Researcher: The target is a SWIM-type domain-containing protein from Haliscomenobacter: MGVPFYLAEMEDTFSRDVLIAGEDLWLDGALVGLEEYRYRWTAKVYAGRIEQVSLKLRGDEVIAISCTCPVKGLCAHLAALVMAVQERVEES

The starting binder is a nanobody, numbered sequentially along its chain: QLQLVESGGGLVQAGGSMRLSCAASGSFTVSRVGWHRQAPGKQRELVAAILFMSTVYDDSVKGRFTISRDNTKNTVYLQMNSLKVEDTAVYYCARLKSGPSEADYWGQGTQVTVSS

Predicted complex (target, then binder):
Amino acid sequence: MGVPFYLAEMEDTFSRDVLIAGEDLWLDGALVGLEEYRYRWTAKVYAGRIEQVSLKLRGDEVIAISCTCPVKGLCAHLAALVMAVQERVEES
Amino acid sequence: QLQLVESGGGLVQAGGSMRLSCAASGSFTVSRVGWHRQAPGKQRELVAAILFMSTVYDDSVKGRFTISRDNTKNTVYLQMNSLKVEDTAVYYCARLKSGPSEADYWGQGTQVTVSS
């Protein structure tokens, strides 16, 4: 499933093509409704379809991931979520 | 909380080189940082940005300036070569939000003066 990994390990965890696609989604504002509750982060990603994405943190370590898209594992929607979570954590 | 501290500015002769540094404080690597500059009487303009996977340069600095990141030092650099008098400005390090032109935190700025 690609977990666990630290947020800072994103470049070593996702494939390069997936990260590029995830960055495009993040830049386009396609990830909306980012919320955190008890270390779980959830959002919707609008990319032709609406996908629901989530991850769970233990400290800075991602220990669980989920996306409703057909891709098994580390998809571009999850990459965008990791980027958005990293942004939000930096703001606090 | 995020803090951005610029360093490396100063006086340099045209044709010279200078490296600016932007050190970020905090528990996380800053993954998206831009350098902007503002010359007297002009609007602040993007010079270069490093994002998660990509870099962006203003056309006026392409081939002369290089942005890079050292994640182990949580620092972003702007290497400026072949400097011109027109590069004279206050250079600001900024954290970018959802794009290279959208910044939500700015450093205090560092003066770069290029003399002929």

What is the site like?

Modeller: It is helical, with acidic target residues such as E23, E87 and E90 alongside hydrophobic L19, I20, W26 and L27. All three binder CDR loops reach it. The structures are predicted and the binding outcomes computed from them, so neither is measured.

Researcher: Following L51F, how does the binder compare with the start?

Modeller: It is predicted to bind better and becomes the working design. Both side chains at this CDR2 position rest against target L27, which the larger ring may cover more fully. Binder T29 also gains a hydrogen bond to target E90.

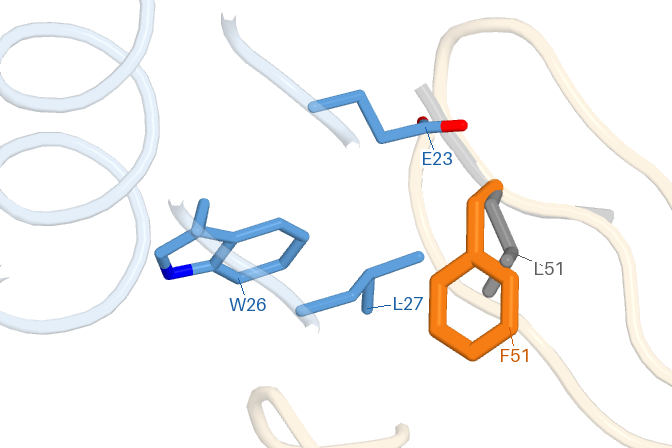
L51F near target E23, W26 and L27, with the old side chain gray, the new one orange and target residues blue. Each close-up shows one of several predicted models, with close polar atoms joined by dashes; the text counts only contacts that most of the models share.

Researcher: Is binding enhanced by T29S/F52Q?

Modeller: No, predicted binding is diminished. Binder T29 normally hydrogen-bonds to target E90, while F52 nestles against target M10, W26, M83 and Q86. Glutamine may be too polar for that patch, but the mutant cannot be placed reliably and neither substitution is isolated.

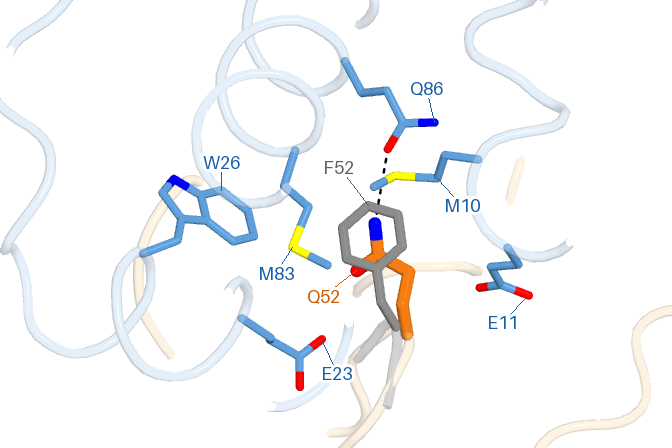
F52Q among target M10, W26, M83 and Q86.

Researcher: Is T29K/R32W the better binder?

Modeller: No, it is predicted far worse. In CDR1, R32 lies against target W26 and E87 and forms a salt bridge with E90, also the partner of binder T29. Tryptophan cannot supply that charge, though the new contacts are uncertain and either substitution could matter.

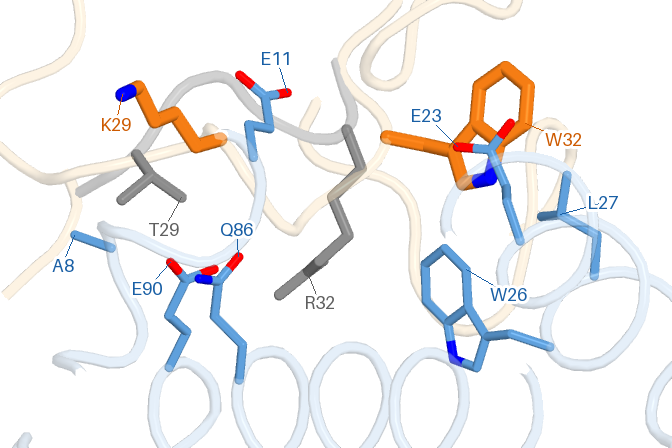
T29K/R32W laid onto the earlier pose, near target W26, Q86 and E90.

Researcher: Briefly: R95N and binding?

Modeller: It greatly impairs predicted binding. In CDR3, R95 hydrogen-bonds to the backbone of target E90. Asparagine may be too short to reach, although no dependable placement confirms this.

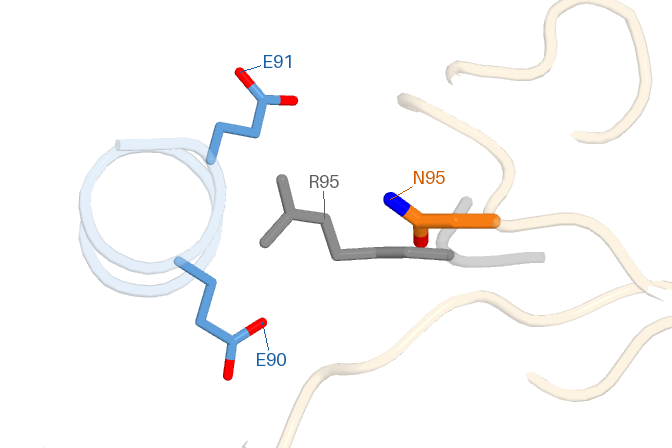
R95N beside target E90 and E91.

Researcher: Is F52I/S98V an improvement on the working design?

Modeller: Yes, a predicted improvement, and both carry forward. I52 keeps target M83 and a backbone hydrogen bond to E23, trading M10, W26 and Q86 for E11. In CDR3, V98 keeps target W26 and a backbone hydrogen bond to E87, adding packing against L27 and E87. Valine plausibly suits this partly hydrophobic surface better than serine. Binder R32 also gains a salt bridge to target E87, but the credit cannot be divided between the substitutions.

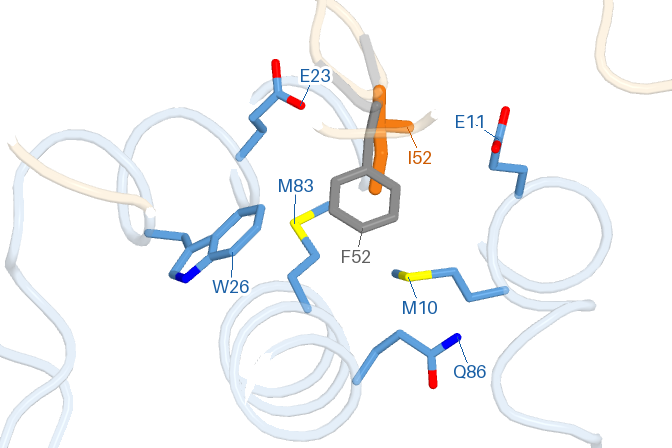
F52I with target E11, E23, W26 and M83.

Researcher: How does the binder compare after R32Y?

Modeller: It is expected to bind far worse. Tyrosine still meets target W26 but loses the salt bridges to E87 and E90, suggesting that bulk cannot replace charge here.

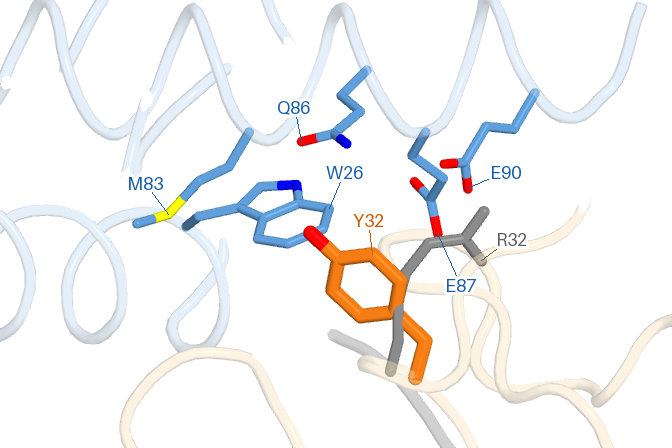
R32Y near target W26, E87 and E90.

Researcher: Does R32S enhance binding?

Modeller: No, modelled binding is greatly diminished. Serine loses the same bridges and only grazes target W26. Binder S31 gains a hydrogen bond to target E90, but binder F28 loses that residue, and binder R69 and N71 lose target E11. Arginine's reach and charge may steady the wider interface.

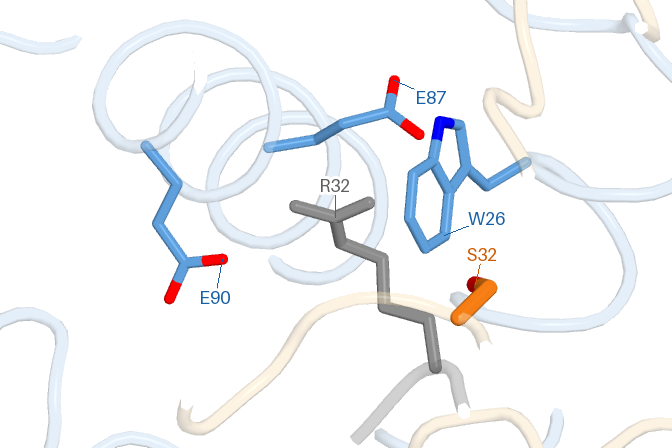
R32S near target W26, E87 and E90.

Researcher: Does F28Y/M53R make the better binder?

Modeller: No, it is predicted far worse, with no trustworthy arrangement. Binder F28 normally touches target E90, and M53 lies across target R16, L19, I20 and E23. Arginine may sit poorly on a hydrophobic patch beside another arginine, though F28Y could contribute.

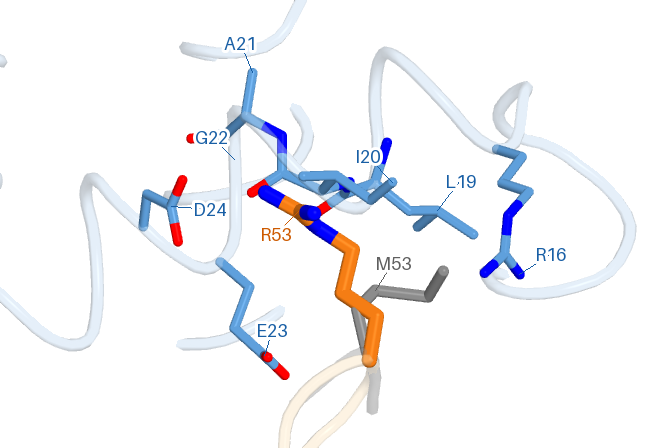
M53R laid onto the earlier pose, near target R16, L19, I20 and E23.

Researcher: F51R and binding?

Modeller: It severely impairs computed binding. The mutant's contacts are unresolved, but a charged group is probably a poor replacement for the ring against target L27.

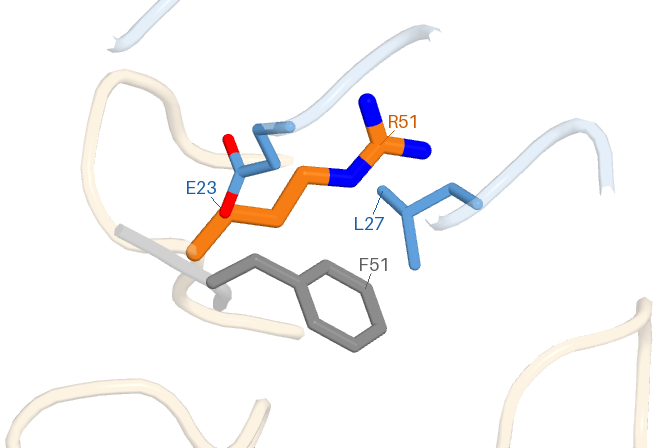
F51R beside target E23 and L27.

Researcher: Would M53I/S54F be an improvement?

Modeller: No, a large predicted step backward, and the binder's position is uncertain. Phenylalanine cannot make the side-chain hydrogen bond from binder S54 to target E23, and branched isoleucine may fit target L19 and I20 less well than flexible methionine. Either could be responsible.

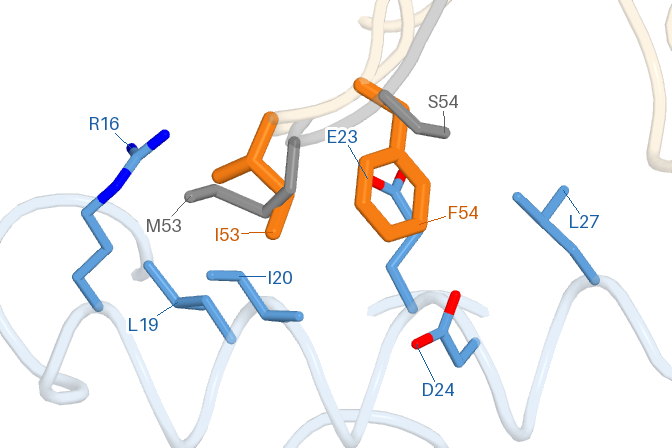
M53I/S54F with target L19, I20, E23 and D24.

Researcher: Following I52K, how does binding compare?

Modeller: It is predicted far worse. Lysine keeps the contacts with target E11, M83 and E23, so these do not explain it. Elsewhere, binder F28 loses target E90, and binder R69 and N71 lose target E11. Placing a charge against target M83 may also be costly.

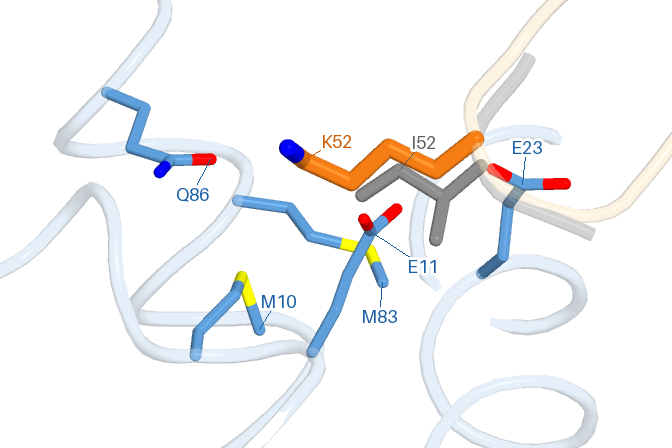
I52K among target E11, E23 and M83.

Researcher: Is binding enhanced by M53F/S54R?

Modeller: Yes, predicted binding is enhanced, and this becomes the working design. F53 keeps target R16, L19 and I20, while packing against target E23 passes to binder I52. R54 gives up serine's side-chain hydrogen bond to target E23, but forms salt bridges with D24 and D28 and leans on L27. Both positions keep their backbone hydrogen bonds to target E23. The new charge pairing is a plausible reason, though the substitutions arrive together.

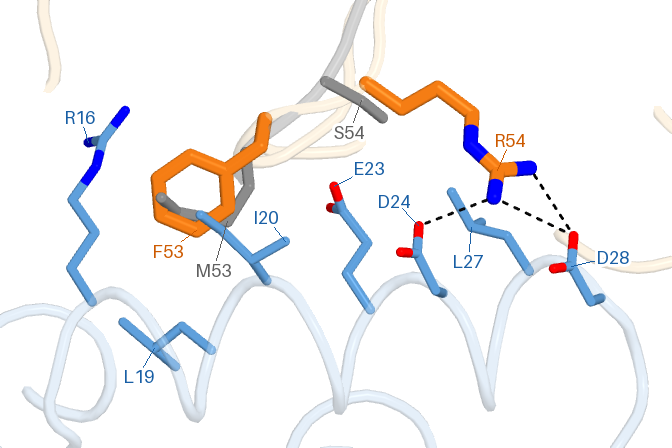
M53F/S54R with target R16, L19, I20, D24 and D28.

Researcher: Is R32A/R54I the better binder?

Modeller: No, it is predicted far worse and has no reliable position on the target. Neither replacement can form the arginines' salt bridges, from binder R32 to target E87 and E90 or from binder R54 to target D24 and D28, which probably explains the loss.

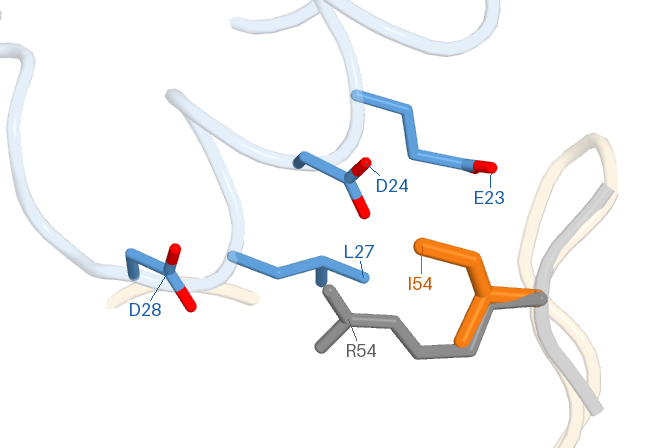
R54I near target E23, D24, L27 and D28.

Researcher: Briefly, what does K97R do?

Modeller: It greatly impairs predicted binding. Lysine and arginine at this CDR3 position both form a salt bridge with target E91, so the contacts leave the result unexplained.

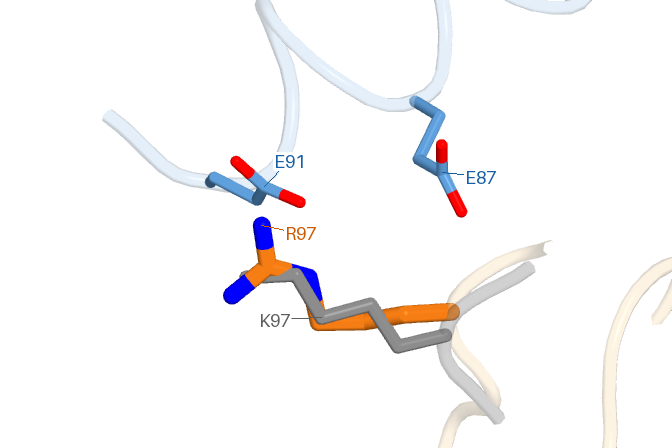
K97R beside target E87 and E91.

Researcher: Does F51L/F53K improve on the working design?

Modeller: No, it is a large step backward in the predictions, with no clear binding arrangement. It removes the rings facing target L27 and target R16, L19 and I20. Leucine reverses an earlier gain, and lysine may be unwelcome beside target R16, but their shares are unknown.

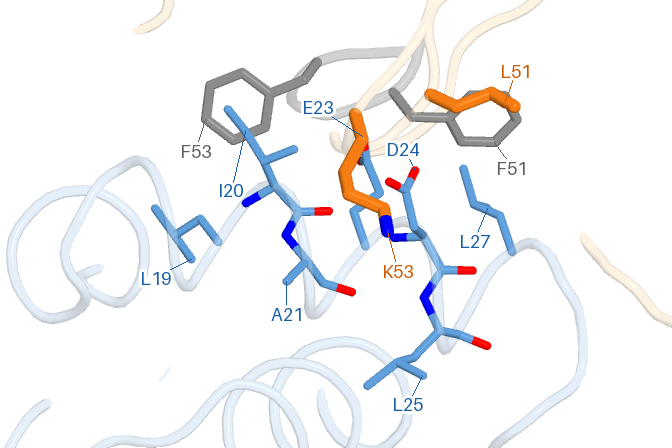
F51L/F53K laid onto the earlier pose, near target L19, I20 and L27.

Researcher: How does the binder fare following R54K?

Modeller: It is modelled to bind worse. Lysine keeps target E23 and L27 but loses the bridges to D24 and D28, suggesting that arginine's longer, forked tip matters beyond its charge. Binder F28 and R69 also lose target E90 and E11, respectively.

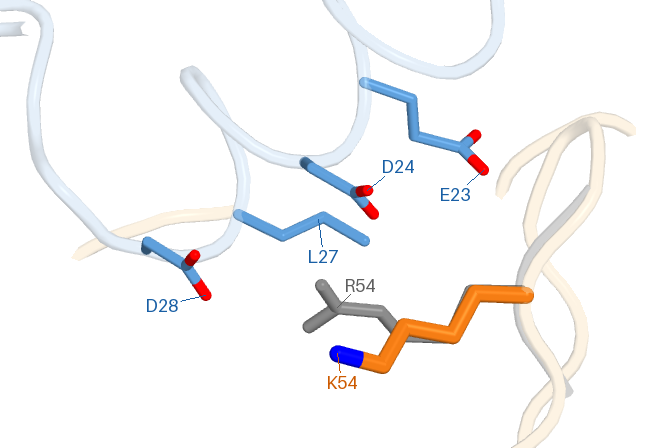
R54K near target E23, D24, L27 and D28.

Researcher: Is binding enhanced by F51G/K97R?

Modeller: No, predicted binding is greatly diminished. Glycine scarcely reaches target E23 and L27, and binder R97 sits near the like charge of target R88 instead of pairing with E91. The binder shifts: its R32 gives up packing with target E87 and the bridge to E90, gaining M83 and a bridge to E23. Binder F53 gains packing with target E23, while binder F28 loses target E90. Losing the ring against target L27 may permit this slide, but K97R alone already weakens predicted binding.

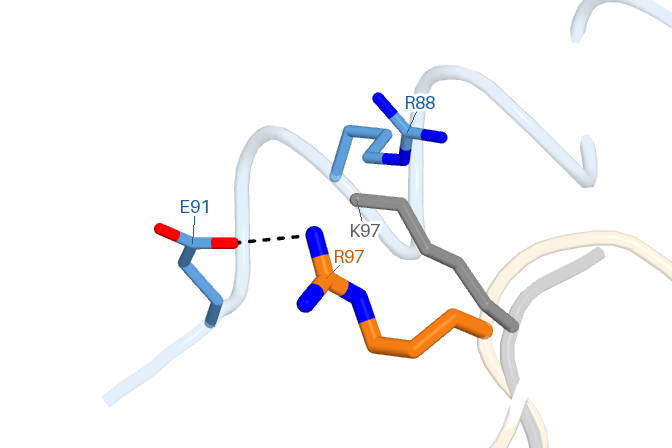
K97R near target R88 and E91, with the old binder laid onto the new pose.

Researcher: Does F53N/K97R make the better binder?

Modeller: No, it is predicted far worse, and its contacts cannot be assigned. Small, polar asparagine probably covers target L19 and I20 less well than phenylalanine, but K97R alone could account for the result.

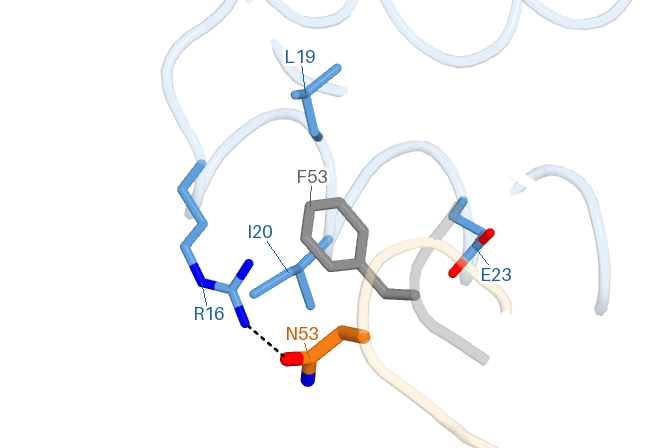
F53N with target R16, L19, I20 and E23.

Researcher: S27K/F53Y and binding?

Modeller: Essentially no predicted effect, so the working design stays. Binder S27 only brushes target E90, and K27 finds no lasting partner. Y53 keeps phenylalanine's contacts with target R16, L19, I20 and E23, suggesting that either ring fits.

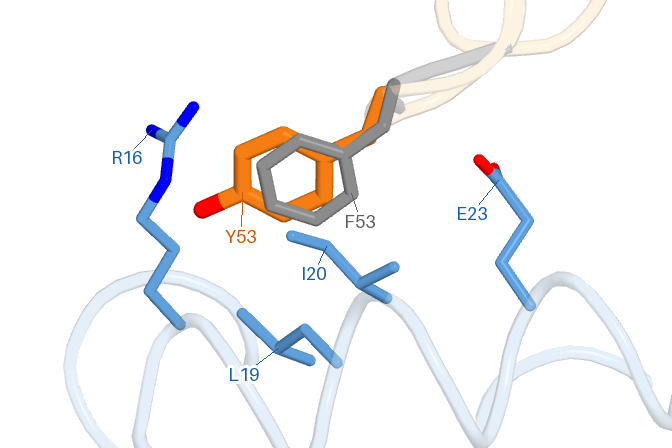
F53Y with target R16, L19, I20 and E23.

Researcher: Which design is best overall?

Modeller: L51F/F52I/M53F/S54R/S98V, predicted to bind far better than the start, with moderate confidence in its interface: QLQLVESGGGLVQAGGSMRLSCAASGSFTVSRVGWHRQAPGKQRELVAAIFIFRTVYDDSVKGRFTISRDNTKNTVYLQMNSLKVEDTAVYYCARLKVGPSEADYWGQGTQVTVSS

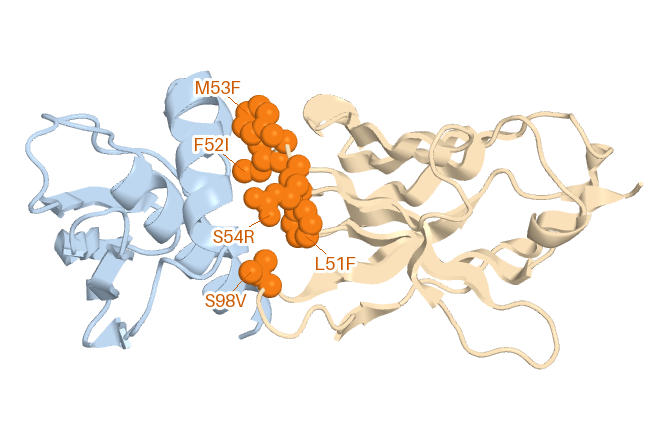
The final complex, with the target pale blue, the binder pale orange and side chains that differ from the start as orange spheres.

Researcher: What does this target want from a binder?

Modeller: The predictions favor hydrophobic packing flanked by positive charges. Binder F51 covers target L27, I52 meets target M83, an aromatic residue at 53 lies on target L19 and I20, and V98 touches target W26 and L27. Around them, binder R32 pairs with target E87 and E90, R54 with target D24 and D28, and K97 with target E91, while R95 reaches the backbone of target E90. The predictions disfavor positive charge at binder positions 51 and 52, and probably 53, as well as neutral replacements for R32 or R95. Even exchanging lysine and arginine at 54 or 97 weakens predicted binding.